Designing a helical minibinder for a PIN domain surface

A surface that mixes hydrophobic and charged groups poses a chemical problem: a binder has to cover the former without stripping water from the latter and leaving them unpaired. The target here, a PIN domain-containing protein from Campylobacterales, offered such a mixture across its helices and neighbouring loops. All outcomes below are predictions, drawn from computed models of the two proteins together rather than from measurement.

Target sequence: MIFLDTNILIEYLKGNKSITAQYSPNELFINDIVVMELYQGAKSKNDLRFIVNEISNFKILKTNDEIIKLATQLLKEYNLSHNMKMMDAIIVSTVMIYDIPLMTLNLKDFRYLDGVKLVDIR

Starting design: MVIPFYKLYRPLQRKLRRLMKTFKKADRKNADEYKKRYEKELMKLFKRLAKDRGEKYDEKEARERIRSFVRARFELALLAQ

Here is the predicted structure of the unmutated complex.
Amino acid sequence: MIFLDTNILIEYLKGNKSITAQYSPNELFINDIVVMELYQGAKSKNDLRFIVNEISNFKILKTNDEIIKLATQLLKEYNLSHNMKMMDAIIVSTVMIYDIPLMTLNLKDFRYLDGVKLVDIR
Amino acid sequence: MVIPFYKLYRPLQRKLRRLMKTFKKADRKNADEYKKRYEKELMKLFKRLAKDRGEKYDEKEARERIRSFVRARFELALLAQ
């Protein structure tokens, strides 16, 4: 099982399907934060339709009260020292609670956190 | 209470992964019983780890976080089918 960060999905959508090729489709997870970030980046109605279609087979992990509570605590602890972004706090809290690896292009943004398993694709 | 609970997540995650190996497809009708058992086991481990480190903690908050770990792993077990 693997959770895909938004920047991984952006590479996937550009045509780099090999980035996830080692995983079967039922092993690939995202959440609504990743979906929201992808939709926010859409440049046209045609681009949005493409995004919706391409991600339709990914499994979506729930965001709940405990994930938001953890994300809030992480921001309180690490925003000033590590410039943690709100969306990253929710993503990392999701993978911490679910205990699944995070695939991302920005390893330095998460490497300082205990309880996160990171997958390096570079 | 602000405990560095992120330092205790890895041993709790490892323990929960081992516990989940004892939960089989045939046990699904009894999932709530297994969740309660695993919550107790993780709370016991958490209390021991916190004591060994001299860490203060809010017991209600710790139980809620441990419950969240257990619920998440059971949700993954359902999604993997």
């Amino acid at each position: 099982m693997i959770f895909l960060d938004t920047n991984i999905l952006i590479e996937y959508l550009k045509g780099n399907k090999s980035i996830t090729a080692q995983y079967s489709p039922n092993e690939l997870f995202i959440n609504d934060i990743v979906v929201m970030e992808l939709y926010q980046g859409a440049k046209s109605k045609n681009d949005l339709r493409f995004i919706v279609n391409e991600i339709s087979n990914f499994k979506i992990l729930k965001t709940n009260d405990e994930i938001i509570k953890l994300a809030t605590q992480l921001l309180k602890e690490y925003n000033l020292s590590h410039n943690m972004k709100m969306m990253d706090a929710i993503i990392v809290s999701t993978v911490m609670i679910y205990d699944i690896p995070l695939m991302t292009l920005n390893l330095k943004d998460f490497r300082y956190l205990d309880g996160v398993k990171l997958v390096d694709i570079r | 209470m602000v405990i560095p609970f992120y330092k205790l997540y890895r041993p709790l995650q490892r323990k929960l992964r081992r516990l989940m190996k004892t939960f089989k497809k045939a046990d699904r009708k009894n999932a709530d019983e297994y969740k309660k058992r695993y919550e107790k086991e993780l709370m016991k481990l958490f209390k021991r780890l916190a004591k060994d480190r001299g860490e203060k903690y809010d017991e209600k908050e710790a139980r809620e976080r441990i419950r969240s770990f257990v619920r998440a792993r059971f949700e993954l077990a359902l999604l993997a089918q």

The 81-residue binder faced the target with its first and third helices. Each design was made from the running best and compared with it. Edits always refer to binder residues.

1. Arg10Ala/Leu76Ala was predicted to impair binding. In helix 3, Leu76 had packed against target Met1, Phe29 and Tyr98, and the shorter alanine no longer reached Phe29. In helix 1, Ala10 rested against target Asp114, which the arginine had only grazed. Poorer filling of the hydrophobic patch was a plausible cause, though the paired edits could not be separated.

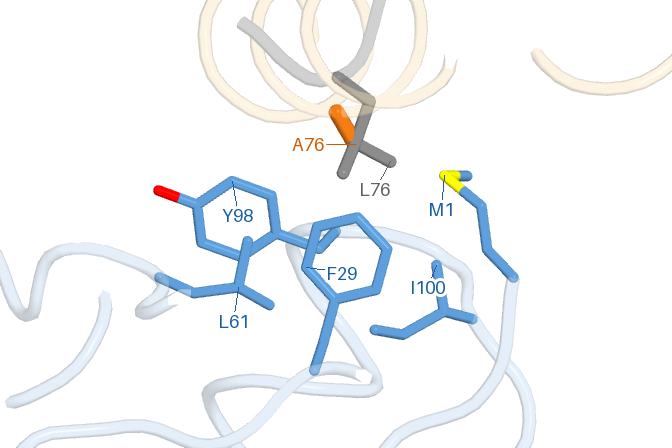
Leu76Ala beside target Met1, Phe29 and Tyr98, with the old side chain gray, the new one orange and target residues blue. The close-ups each come from a single predicted structure, whose polar contacts are dashed; the discussion ignores those that don't recur across predictions.

2. Tyr6Trp/Lys7Phe gave a large predicted loss. Tyr6, in helix 1, had packed on and hydrogen-bonded to target Tyr78, while Lys7 had brushed target Asp114. The variant could not be placed reliably, so its contacts were unknown. Tryptophan is bulkier than tyrosine and lacks its hydroxyl, and either difference might have mattered.

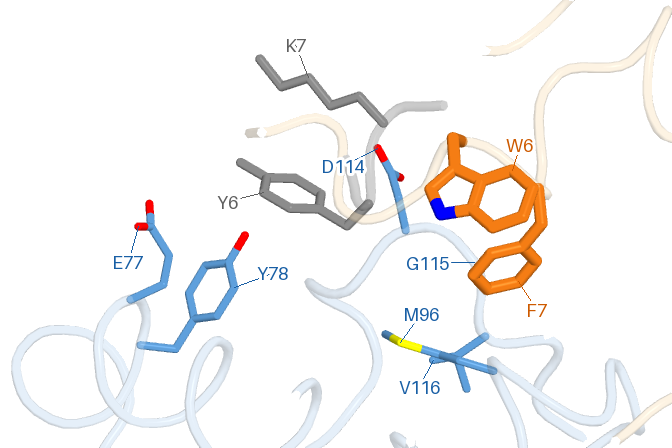
Tyr6Trp/Lys7Phe laid onto the earlier design's pose, near target Glu77, Tyr78 and Asp114.

3. Leu76Ile/Ala77Asp was predicted to improve binding and became the running best. Ile76 kept leucine's contacts and added target Leu61 and Ile100, while position 77 stayed clear of the target. Elsewhere, binder Arg73 gained a salt bridge to target Asp99. Isoleucine branches closer to the backbone than leucine, a shape that may have fitted the patch better, although an indirect contribution from Asp77 remained possible.

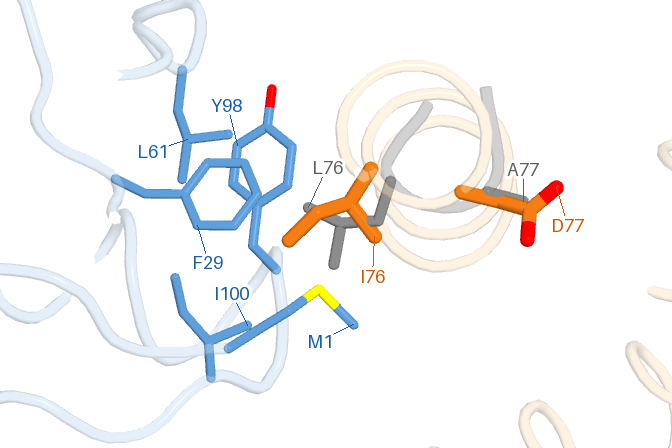
Leu76Ile/Ala77Asp, with target Met1, Phe29, Leu61, Tyr98 and Ile100.

4. Glu61Lys/Ile76Thr was predicted to impair binding severely, and no dependable pose emerged. Binder Glu61, in helix 3, had touched target Lys69 and hydrogen-bonded to target Gln73, so the edit risked bringing positive charges together. Threonine kept isoleucine's branching but offered a hydroxyl to a hydrophobic patch. Either could have been costly.

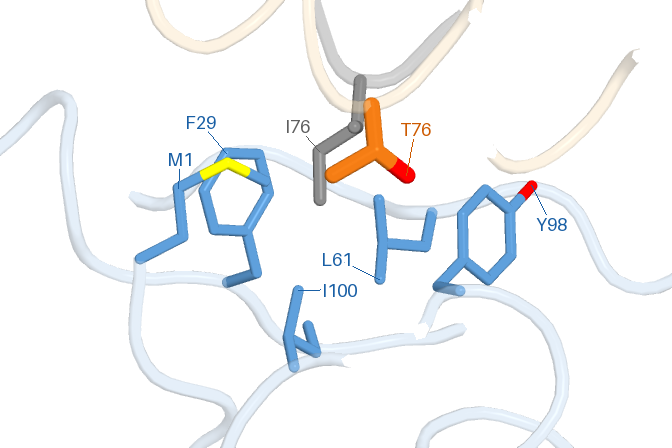
Ile76Thr beside target Phe29, Leu61, Tyr98 and Ile100.

5. Arg65Tyr/Phe69Val brought a predicted loss. In helix 3, Arg65 had formed a salt bridge with target Glu66, packed on target Leu70 and hydrogen-bonded to target Gln73. Tyrosine made only glancing contacts. Val69 likewise scarcely reached target Ile97, where the phenylalanine had packed, so both edits appeared to loosen the middle of the interface.

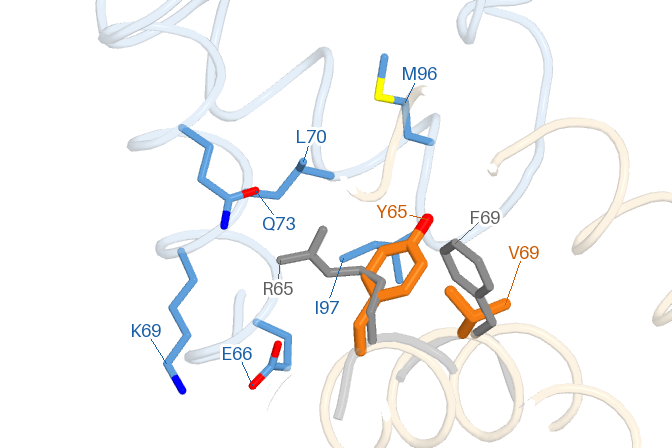
Arg65Tyr/Phe69Val, with target Glu66, Leu70, Gln73 and Ile97.

6. Glu75Gln/Leu79Phe led to a large predicted loss and left the binder's placement uncertain. Toward the end of helix 3, Glu75 had packed on and hydrogen-bonded to target Tyr98, and Leu79 had lain against target Phe29. A neutral amide is a weaker hydrogen-bond acceptor than a carboxylate, and the larger ring may have crowded Phe29, but neither idea could be checked.

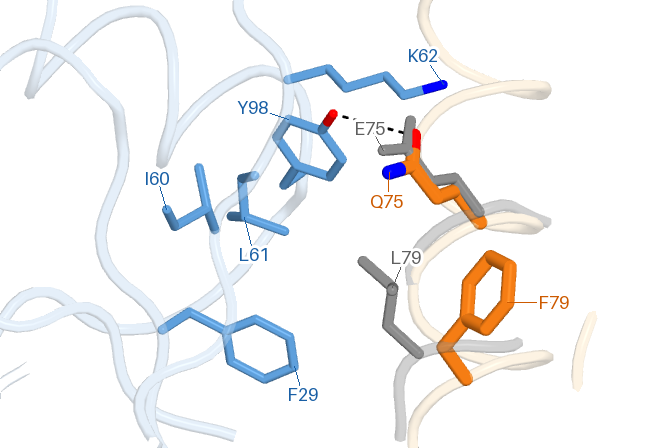
Leu79Phe and Glu75Gln near target Phe29 and Tyr98.

7. With Arg65Phe/Arg73Lys came a predicted gain, and both edits were carried forward. Phe65 exchanged arginine's polar bonds for packing on target Glu66, Lys69 and Leu70. Charged side chains have hydrocarbon stems, which can support a ring. Binder Lys73 lost arginine's bonds to target Tyr98 and Asp99, while binder Tyr6 gained packing on target Leu70. The new packing probably outweighed the lost bonds. Tyrosine at 65 had not settled this way, but it had been paired with Val69.

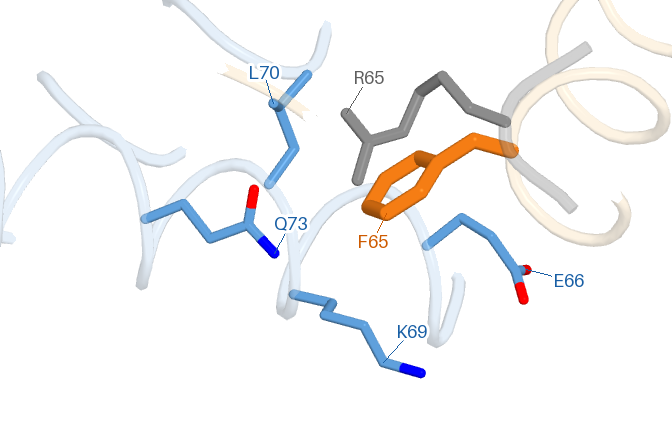
Arg65Phe against target Glu66, Lys69, Leu70 and Gln73.

8. Tyr6Trp/Phe69Leu was predicted to impair binding greatly. Binder Tyr6 by now lay against target Leu70, Gln73, Leu74, Tyr78 and Met96. Tryptophan touched only target Leu74, Glu77 and Tyr78, and lost the hydrogen bonds to Gln73 and Tyr78. Since binder Leu69 still reached target Ile97, a poor fit of the larger ring was the likelier explanation.

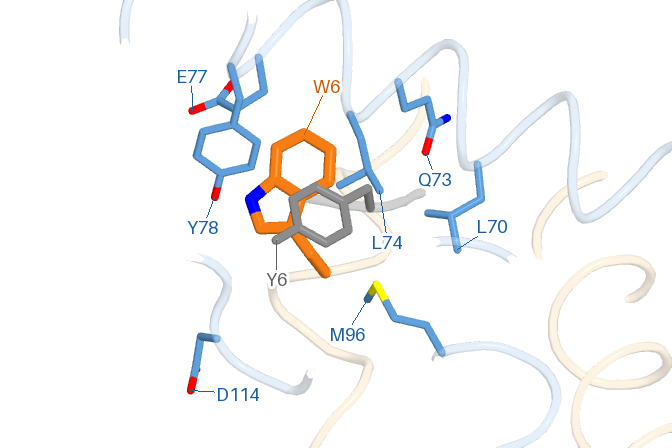
Tyr6Trp among target Leu70, Gln73, Leu74, Glu77, Tyr78 and Met96.

9. A large predicted loss followed Phe65Glu/Glu75Asp, for which no trustworthy complex was obtained. Glutamate replaced the ring that had covered target Leu70 and would have put a negative charge near target Glu66. Aspartate kept the charge at binder position 75, but may have been too short to reach target Tyr98.

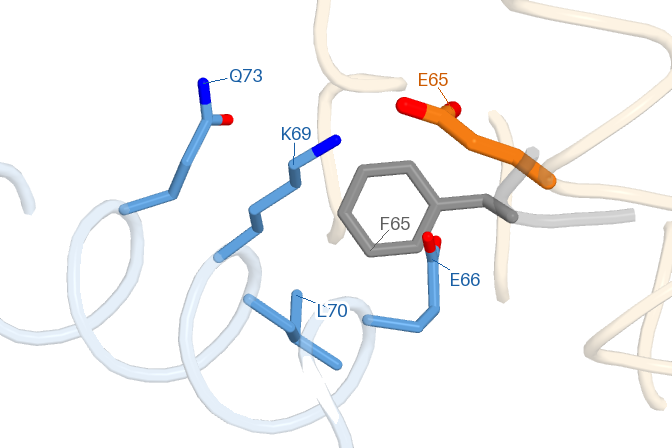
Phe65Glu beside target Glu66, Lys69, Leu70 and Gln73.

10. Tyr6Phe/Glu75Arg was predicted to impair binding sharply. Phe6 retained most of tyrosine's packing but, lacking a hydroxyl, could not hydrogen-bond to target Tyr78. Arg75 only skimmed target Lys62 and Tyr98, giving up the packing and hydrogen bond that glutamate had made with the latter. Each helix thus lost a polar link, and either loss may have counted.

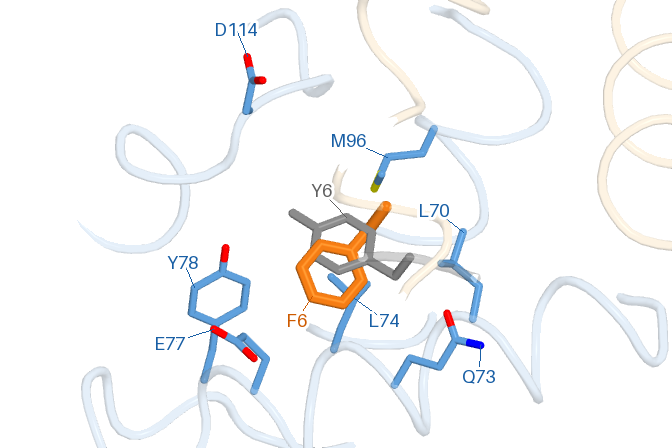
Tyr6Phe, with target Leu70, Gln73, Leu74, Glu77 and Tyr78.

11. For Phe69Leu/Ile76Phe, the predicted loss was large. Binder Leu69 still packed on target Ile97. Phe76 touched target Met1, Phe29 and Ile100, but not Tyr98, which isoleucine had contacted. The whole binder shifted, and the backbone at binder Phe5 and Tyr6 lost its hydrogen bonds to target Gln73. The ring may have been too bulky for the patch, although the edit at 69 could have contributed.

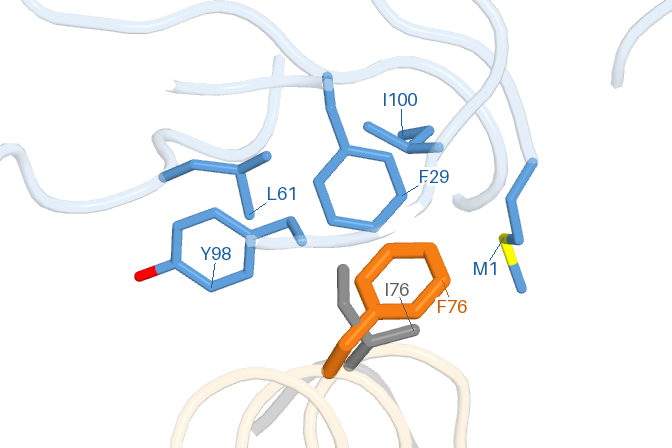
Ile76Phe beside target Met1, Phe29, Tyr98 and Ile100.

12. Phe5Met/Ile76Leu was also predicted to impair binding heavily. Near the start of helix 1, Met5 hardly met target Gln73, and the backbone hydrogen bonds to that residue disappeared. Leu76 actually touched more of the patch than isoleucine did in the running best, adding target Met1 and Ile100. Losing the ring at 5 may have unsettled helix 1, but the contacts did not account well for the size of the loss.

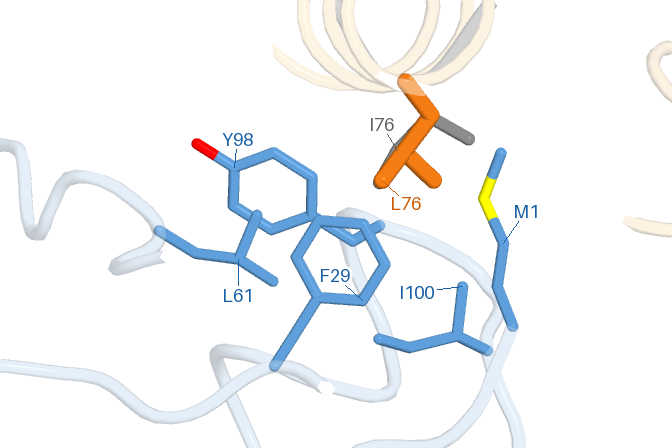
Ile76Leu with target Met1, Phe29, Tyr98 and Ile100.

13. Tyr6Phe/Arg17Thr produced a large predicted loss. Phe6 again packed broadly but lacked tyrosine's hydrogen bonds. Further along helix 1, Arg17 had formed a salt bridge with target Asp99 and a hydrogen bond to the backbone of target Gly115. Short, neutral threonine made neither, which suggested that this position needed reach and charge, though the missing hydroxyl at 6 may have shared the blame.

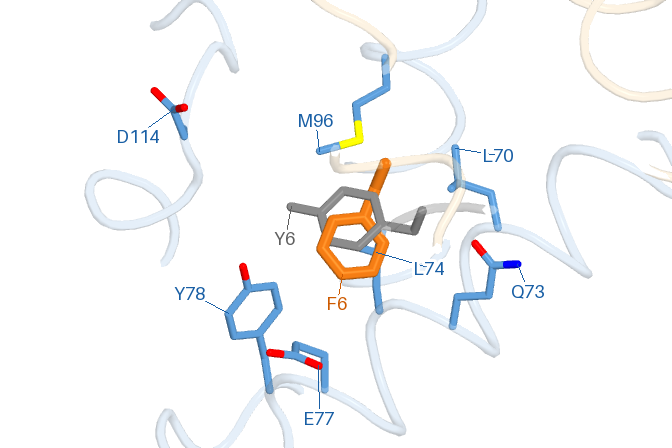
Tyr6Phe near target Leu70, Leu74, Glu77, Tyr78 and Met96.

14. Ser68Ala/Leu78Ala was predicted to improve binding and became the running best. Ala68 packed on target Glu66 just as serine had, and binder position 78 made no lasting contact before or after. Helix 1 gave up its backbone bonds to target Gln73, while Tyr6 gained a hydrogen bond to target Glu77 and Tyr9 one to the backbone of target Met96. Local contacts did not explain the gain. Alanine favors helices more than serine does, so a steadier helix 3 was one possibility.

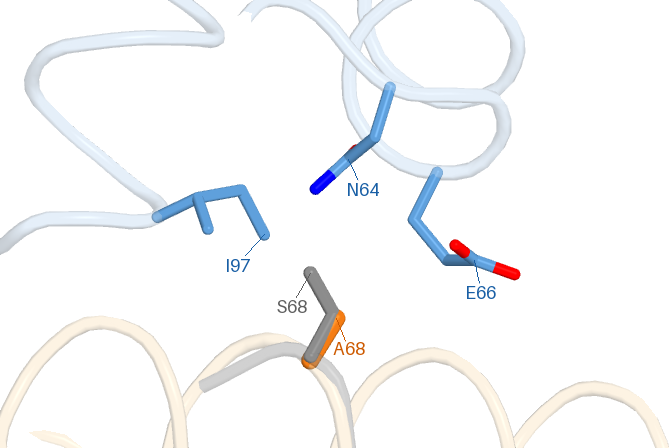
Ser68Ala beside target Asn64, Glu66 and Ile97.

15. Tyr9Phe/Ala72Arg incurred a large predicted loss. Phe9 stayed on target Met96 and Gly115 but lost the hydrogen bond to the Met96 backbone. In helix 3, Arg72 touched target Ile97 and Tyr98, as alanine had. The missing bond may have mattered, as may the cost of fitting a long, charged side chain where a methyl group had sufficed.

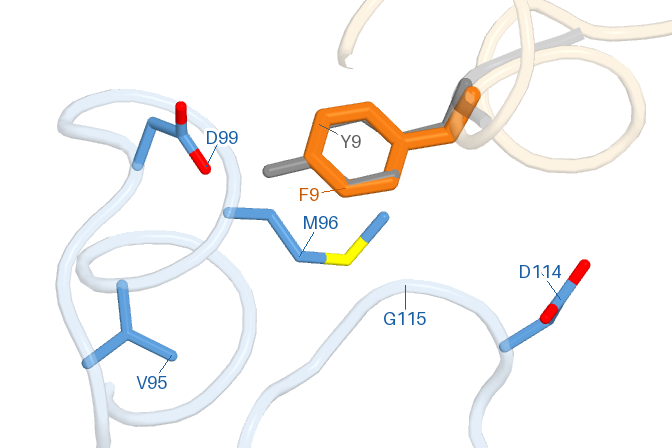
Tyr9Phe with target Met96, Asp99 and Gly115.

16. Ala72Leu/Glu75Met was predicted to impair binding drastically, and modelling found no convincing pose. Ala72 had sat against target Ile97 and Tyr98, with Glu75 also on Tyr98. Both replacements were hydrophobic, so hydrophobicity alone was apparently not enough here. Together with Arg72, the result suggested limited room at 72, although Glu75 was lost as well.

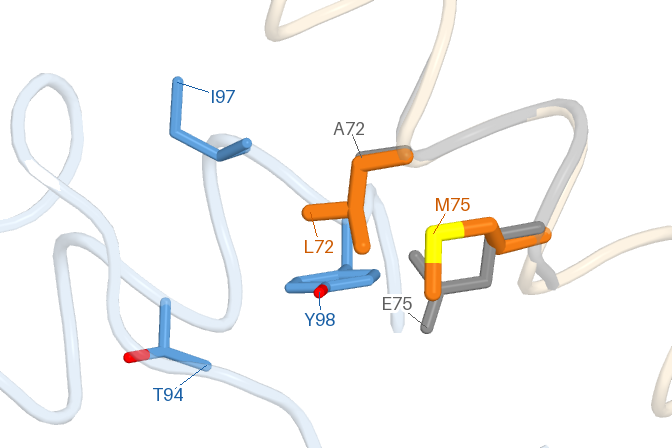
Ala72Leu/Glu75Met laid onto the earlier design's pose, beside target Thr94, Ile97 and Tyr98.

17. Arg17Val/Lys73Arg resulted in a large predicted loss. In the running best, binder Arg17 and Lys73 both formed salt bridges with target Asp99. Arg73 kept its bridge and added hydrogen bonds to the backbone of target Tyr98 and Asp99, whereas Val17 lost touch with the target. As with Thr17, the likely cost was the broken link between helix 1 and Asp99.

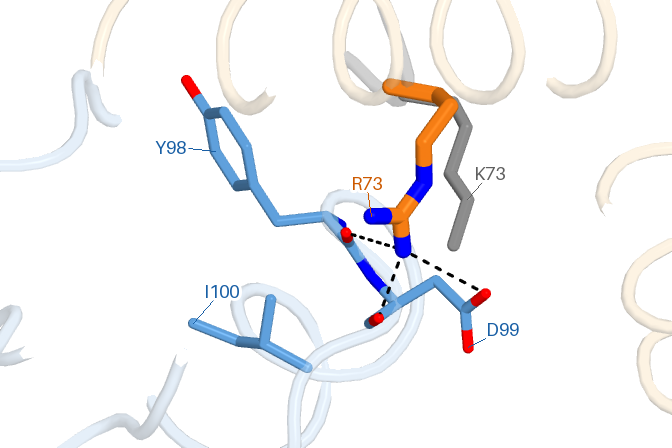
Lys73Arg next to target Tyr98, Asp99 and Ile100.

18. Tyr6Arg/Lys7Arg was predicted to impair binding markedly. Arg6 formed a salt bridge with target Glu77 and hydrogen-bonded to target Tyr78, but abandoned tyrosine's packing on target Leu70, Gln73 and Leu74. Arg7 lost lysine's faint contact with target Glu77. An exposed salt bridge competes with water, and this one probably could not repay the lost packing.

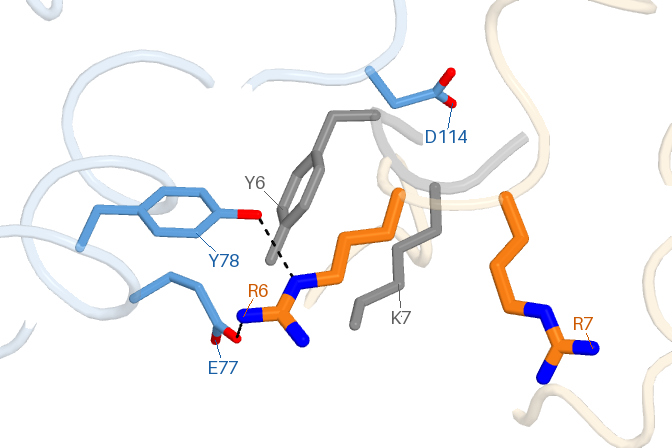
Tyr6Arg/Lys7Arg near target Glu77, Tyr78 and Asp114, with the old binder laid onto the new pose.

Design 14 was the best overall. It carried Arg65Phe/Ser68Ala/Arg73Lys/Leu76Ile/Ala77Asp/Leu78Ala, all in helix 3, and showed a large predicted gain over the start, with a confidently modelled interface.

Final design: MVIPFYKLYRPLQRKLRRLMKTFKKADRKNADEYKKRYEKELMKLFKRLAKDRGEKYDEKEAREFIRAFVRAKFEIDALAQ

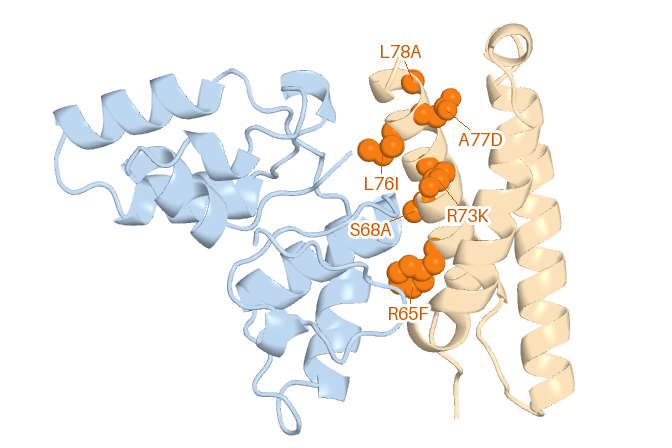
The final complex, with the target pale blue, the binder pale orange and the side chains that differ from the start as orange spheres.

Because edits came in pairs, what this target wanted had to be inferred from patterns. In helix 1, the predictions favored Phe5 over target Leu70, and tyrosines at 6 and 9, whose rings packed while their hydroxyls bonded to target Glu77 and the Met96 backbone. They also favored long, positive Arg17 at target Asp99, which binder Gln13 and Lys73 also engaged.

In helix 3, they favored Phe65 across target Glu66, Lys69 and Leu70, Phe69 on target Ile97, and small alanines at 68 and 72. Glu75 suited target Tyr98, and the aliphatic Ile76 and Leu79 suited the patch around target Phe29. The predictions weighed against replacing either tyrosine or Glu75, shortening Arg17, shrinking Phe69, enlarging Ala72, placing an acid at 65, or making position 76 tiny, polar or aromatic.